The surface this binder covers is the edge and adjoining face of a β-sheet in a heavy metal-binding domain-containing protein from an Alphaproteobacteria bacterium. An exposed strand offers backbone hydrogen bonds, and beside it lies a patch of methionines, serines and a histidine, bordered by charged residues.

Target sequence: MGAELIVPEDADVAGAVGAAAGSIRQRSTITVTQPSDGIFRVHLLNGPIDFNSMDAALKHAEDTACDDAKAKAEAAGARGIVLSSMRDVNIVQLPGDKELFIEAAIHGMATGTLR

Starting minibinder, 94 residues: SLRAFIEEQAEKILALIEELEDGEEAEYEAPFGEGSIRFSVRRNPDGESVVIRLQFGNKTAVHSIARSQSPEEIRAQLADFLSWFMEHVERRRQ

Nothing here has been tested at the bench: the structures and all effects on binding are a model's predictions.

The binder's fourth strand and the loop before it pair with the target's edge, Asn58, Thr60 and Val62 making backbone hydrogen bonds to target Val89, Arg87 and Ser85, respectively. Its second helix lies across the neighboring patch. Each step makes replacements in the template, the best design so far, which at first is the starting sequence.

Step 1 is W84F+E90A, both in the second helix. Trp84 spreads over target Arg27, Ser84 to Met86 and His107 to Met109, while Glu90 has no lasting contact. The variant is a far poorer predicted binder. Phenylalanine misses target Arg27 and Gly108, and the binder shifts, bringing Lys59 against target Met86. The smaller ring probably cannot fill the patch.

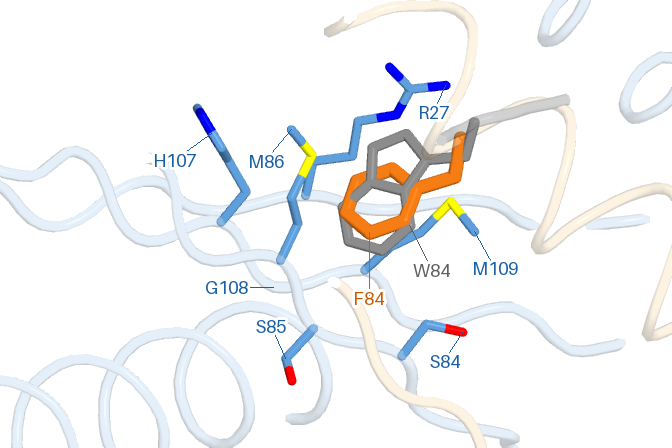
W84F, with the old side chain gray, the new one orange and target residues blue, including Arg27, Met86, His107 and Met109. Here and below, any dashes link polar atoms that lie close in one sampled model; some don't hold up in repeat predictions, and the text doesn't count them.

Step 2, L2Q+E87R, changes Leu2, out of contact in the first helix, and Glu87, which forms a salt bridge with target Arg27. By the model, this design is less likely to bind. The new arginine sits near target Arg27, so repulsion plausibly takes the place of attraction.

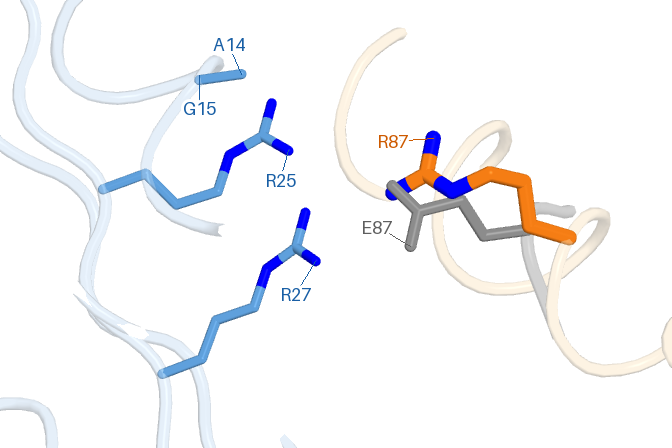
E87R with target Arg25 and Arg27.

In step 3, W84Y+F85Y puts tyrosines in place of the broadly packed Trp84 and of Phe85, which rests on target Met86. Binding becomes far less likely, and the model finds no reliable placement for the binder. That leaves no contacts to read, though a smaller ring at 84 and two added hydroxyls may suit the patch badly.

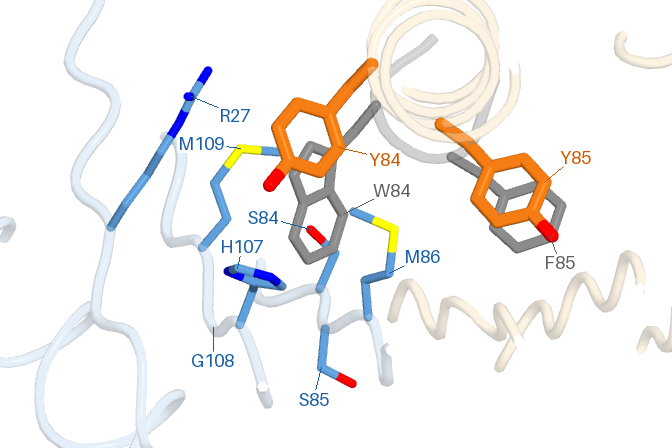
W84Y+F85Y with target Arg27, Met86, His107 and Met109.

Step 4 is T60D+F85V. Thr60 pairs through its backbone with target Arg87, and Phe85 touches target Met86. The result is a poorer predicted binder. Both contacts survive, so the cost may lie in the binder's own structure: aspartate is generally unfavorable in strands, as valine is in helices.

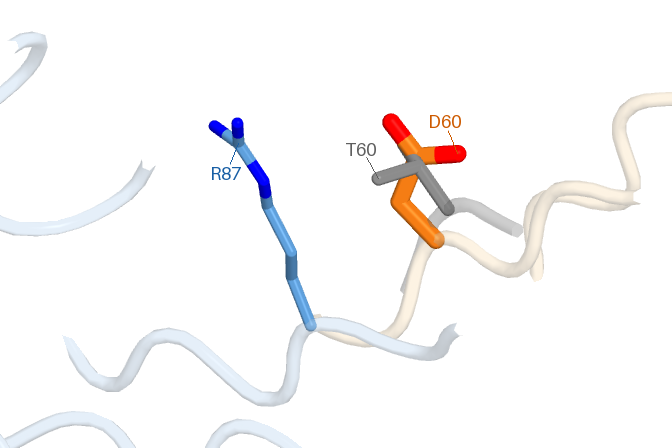
T60D with target Arg87.

Step 5, Q77M+E90Y, replaces Gln77, which leans on target Val82, and the noncontacting Glu90. The model makes this variant much less likely to bind. Methionine still reaches target Val82, but the binder's His63 no longer does, and Tyr90 finds no partner. Packing around that valine may be disturbed.

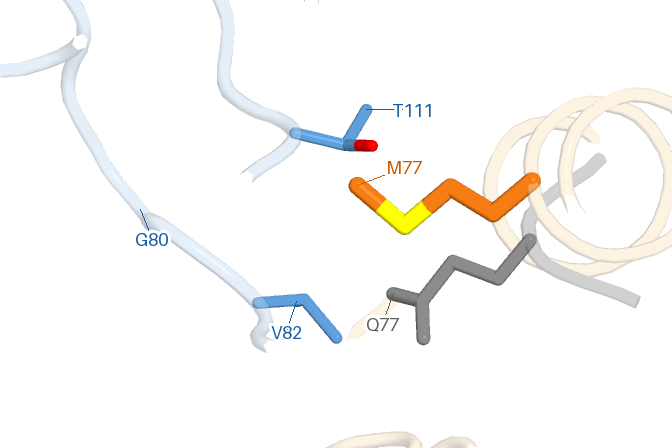
Q77M with target Gly80, Val82 and Thr111.

Step 6 tries F81Y+E87F, where Phe81 sits against target Ser84 and Glu87 pairs with target Arg27. It gives a far poorer predicted binder. Tyr81 only grazes the serine, Phe87 makes no stable contact, and His63 lets go of target Val82. Looser packing and the missing salt bridge could both contribute.

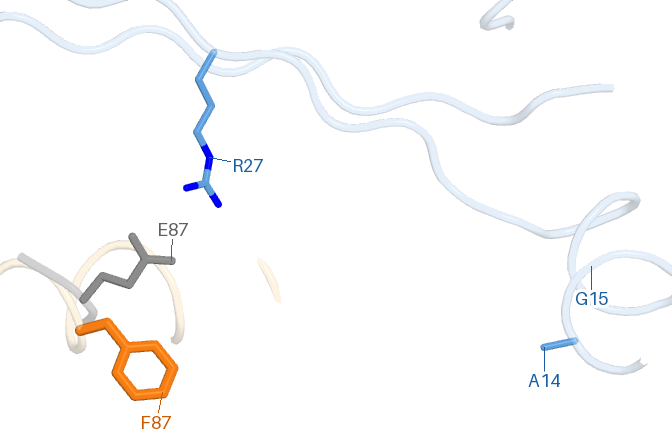
E87F with target Ala14, Gly15 and Arg27.

In step 7, V62D+H88L alters Val62, backbone partner of target Ser85, and His88, which lies against target Met86 and His107. Binding is far less likely, by the model. Asp62 keeps the backbone bond, while Leu88 touches only the methionine. Losing the ring beside target His107 may matter, as may putting aspartate in the strand.

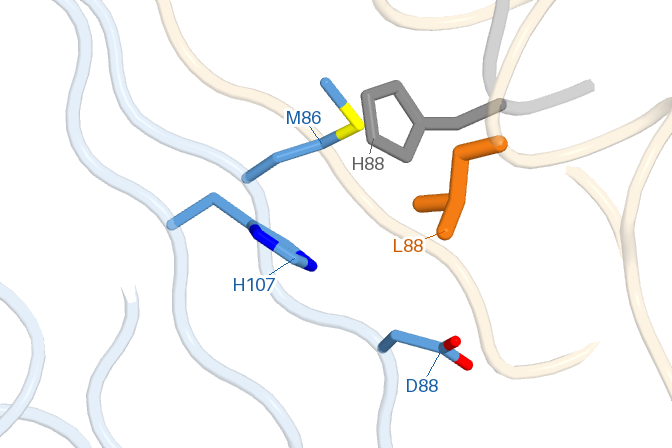
H88L with target Met86, Asp88 and His107.

Step 8 is R3I+F85M. Arg3, in the first helix, has no persistent target contact, and Phe85 meets target Met86. This is a much poorer predicted binder. Met85 preserves that contact, yet the binder moves on the target, perhaps because a flexible chain supports the helix less well than a rigid ring.

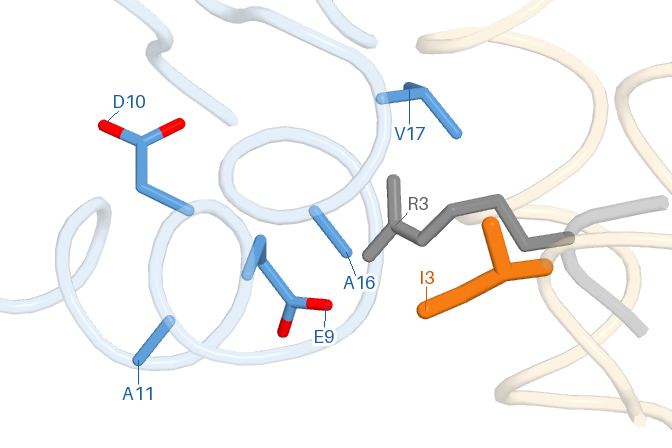
R3I with target Glu9, Asp10 and Val17.

Step 9, H63M+F81Y, changes two neighbors of target Ser84. His63, in the fourth strand, hydrogen-bonds to it and touches target Val82, while Phe81 packs against it. The design is far less likely to bind, by the model. Both new side chains touch the serine and Met63 retains the valine, but the hydrogen bond is gone, a plausible part of the cost.

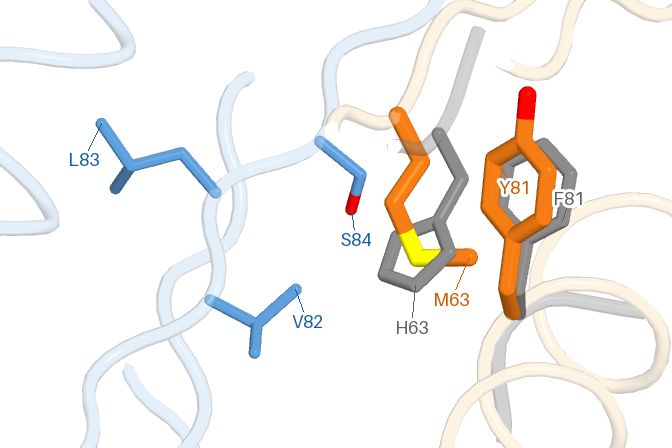
H63M+F81Y with target Val82, Leu83 and Ser84.

Step 10 is Q69E+H88Y. Gln69 is a loop residue without a regular partner, and His88 contacts target Met86 and His107. The variant is a better predicted binder and becomes the template. Glu69 stays out of contact, and Tyr88 touches the same pair as histidine. Its larger aromatic ring may cover them better, although the two replacements are not tested separately.

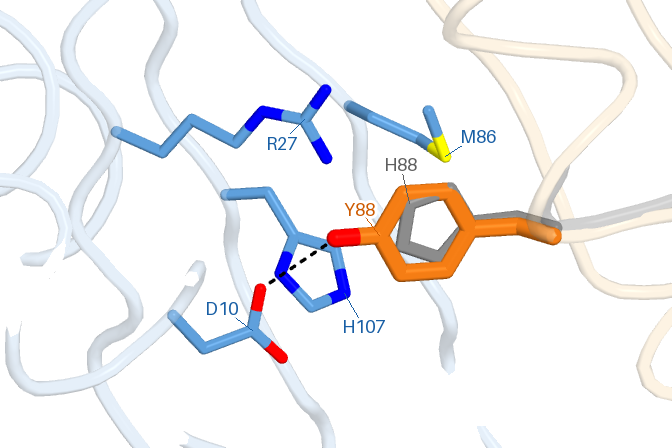
H88Y with target Met86 and His107.

Step 11 applies V50A+W84F. Val50, in the third strand, does not engage the target, and Trp84 now covers its earlier patch except for target Arg27. By the model, binding is less likely. Phe84 reaches that arginine but again misses target Gly108, suggesting that tryptophan's breadth matters. Ala50, also out of contact, could weaken the binder's own packing.

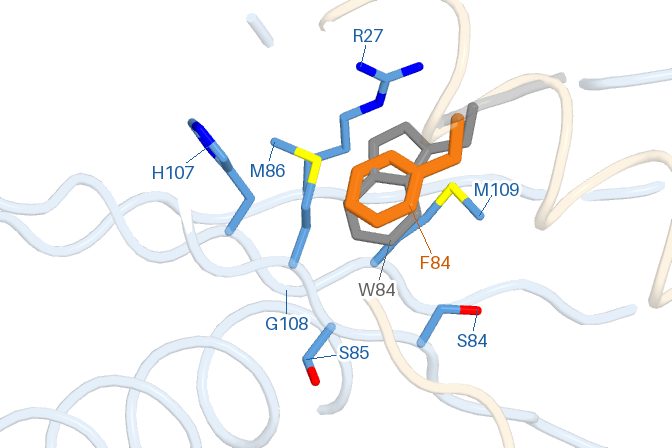
W84F with target Arg27, Met86, Gly108 and Met109.

Step 12, G33L+G57K, replaces two loop glycines, neither in sustained contact with the target. This design is more likely to bind, by the model, and both replacements join the template. The new side chains make no lasting target contacts either. Elsewhere, Asn58 gains a hydrogen bond to target Asn90, Tyr88 gains one to target Asp88, and Trp84 regains target Arg27 as Glu87 loses its salt bridge. Removing glycines may stiffen the loops and adjust the fit indirectly.

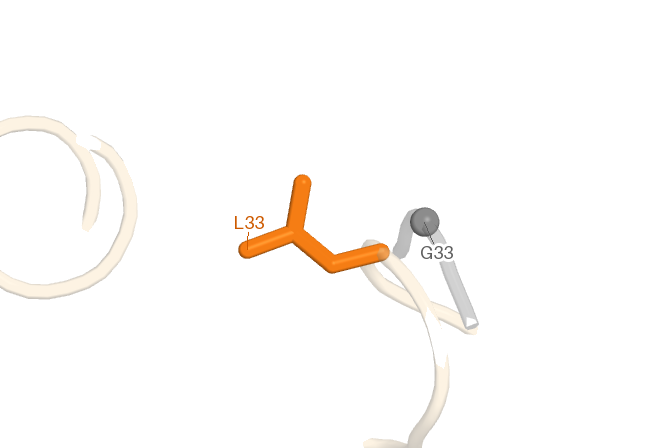
G33L, with no target residue near enough to draw.

Step 13 makes T60W+S64F in the fourth strand, where Thr60 pairs with target Arg87 and Ser64 just brushes target Leu83. The outcome is a far poorer predicted binder, with no trustworthy modelled arrangement of the complex. Two bulky rings may keep the strands from closing together.

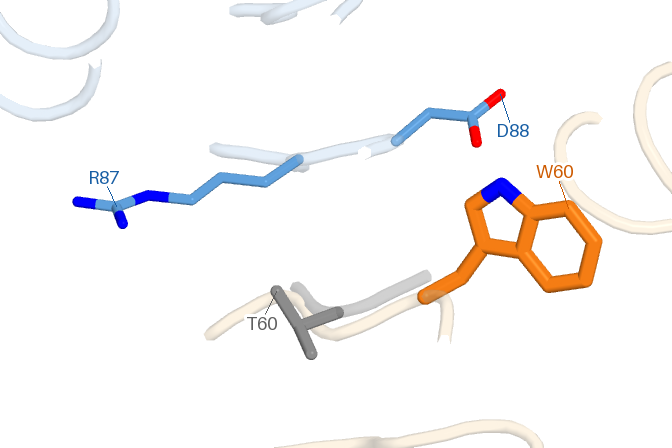
T60W, laid onto the earlier design's pose, with target Arg87 and Asp88.

Step 14 is A61Y+H63F. Ala61 touches target Met86, while His63 contacts target Val82 and hydrogen-bonds to target Ser84 and the backbone of target Leu83. The model rates binding far less likely. Tyr61 meets target Met86 and Asp88, and Phe63 moves onto target Ser84 to Met86 and Met109. The strand slips two residues, pairing Val62 with target Arg87 and Ser64 with target Ser85, and Asn58 loses its bonds to target Asp88 and Val89. The added bulk probably does not fit the original alignment.

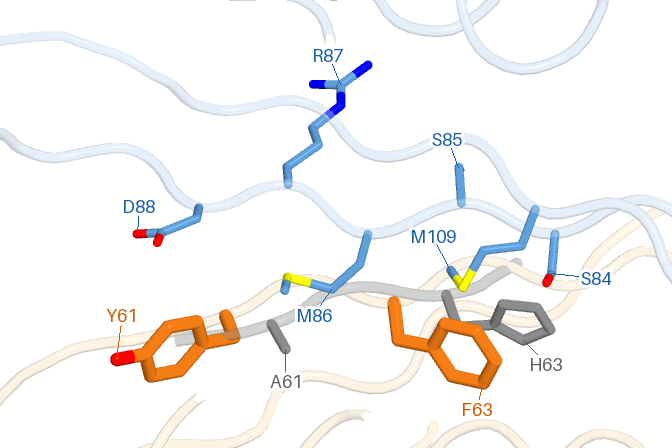
A61Y+H63F, with the old binder laid onto the new pose, beside target Ser84, Met86, Asp88 and Met109.

In step 15, F85L+R92E changes Phe85, on target Met86, and Arg92, which forms a salt bridge from the second helix to target Asp88. It yields a poorer predicted binder. Leucine keeps the methionine contact, but Glu92 brings negative charge near the aspartate, and Trp84 loses target Arg27. Repulsion is a likely contributor.

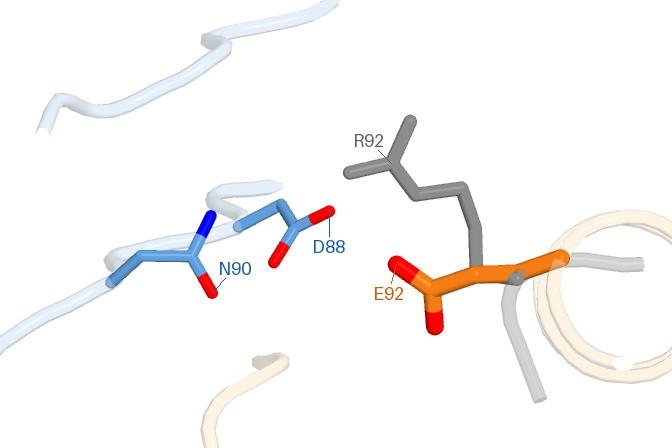
R92E with target Asp88 and Asn90.

Step 16, H63D+F85Y, revisits His63, with its contacts along target Val82 to Ser84, and Phe85, beside target Met86. The variant is much less likely to bind, by the model. Tyr85 still meets the methionine, whereas Asp63 merely touches the serine, without either hydrogen bond. Histidine's combination of packing and polar bonding seems hard to replace.

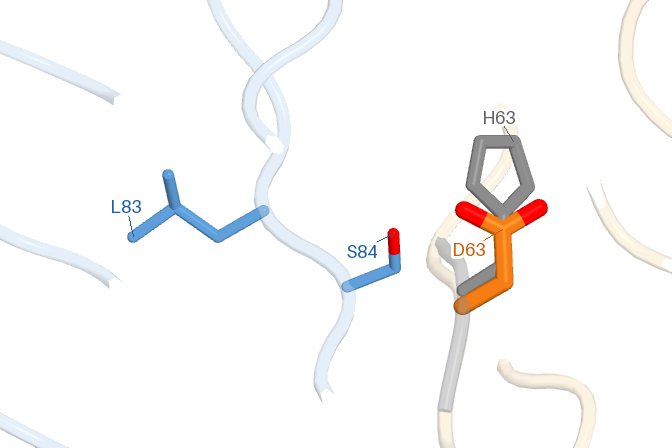
H63D, with the old binder laid onto the new pose, beside target Leu83 and Ser84.

Step 17 is D80M+Y88K. Asp80 forms a salt bridge with target Arg25, and Tyr88 lies against target Met86, Asp88 and His107, hydrogen-bonding to the latter two. This is a poorer predicted binder. Met80 touches target Arg25, Met109 and Thr111, while Lys88 keeps target Met86 and His107 but neither hydrogen bond. Asn58 also loses target Asn90, and Trp84 target Arg27. The new packing apparently fails to repay the lost polar contacts.

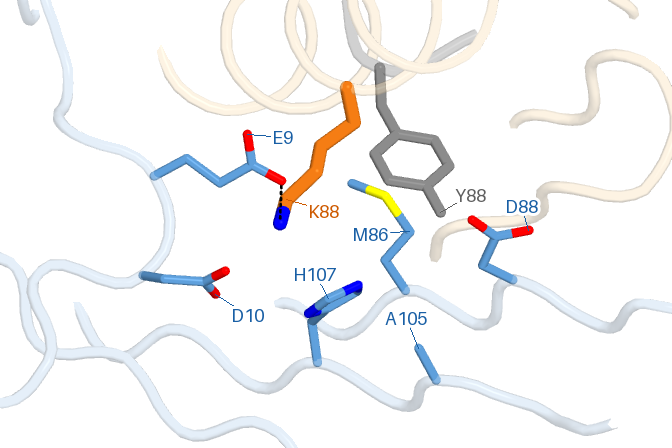
Y88K with target Met86, Asp88 and His107.

The best design overall is the template from step 12. It carries G33L+G57K+Q69E+H88Y and is a far better predicted binder than the start, with a confidently modelled interface.

Final sequence: SLRAFIEEQAEKILALIEELEDGEEAEYEAPFLEGSIRFSVRRNPDGESVVIRLQFKNKTAVHSIARSESPEEIRAQLADFLSWFMEYVERRRQ

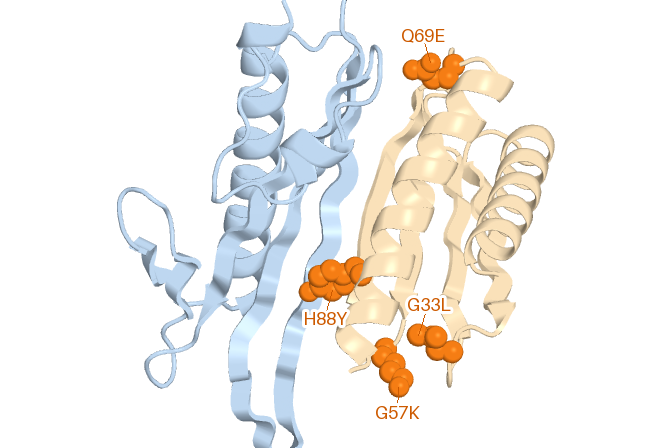
The final complex, with the target pale blue, the binder pale orange and side chains that differ from the start as orange spheres.

The predictions favor a binder that pairs with the target's edge through Asn58, Thr60 and Val62, keeps position 61 small, and uses His63 to hydrogen-bond at target Leu83 and Ser84. On the helix, they favor aromatic cover: Phe81 on target Ser84, a broad Trp84 across the patch, Phe85 on target Met86, and Tyr88 bonding to target Asp88 and His107. Around the rim they favor complementary charges, with Asp80 facing target Arg25, and Lys59 and Arg92 facing target Asp88. Replacing loop glycines may help indirectly.

Because replacements come in pairs, each single preference is an inference. Taken together, the predictions argue against aspartate or added bulky rings in the pairing strand, smaller or more polar substitutes at 84 and 85, nonaromatic residues at 88, and like charges beside target Arg27 or Asp88.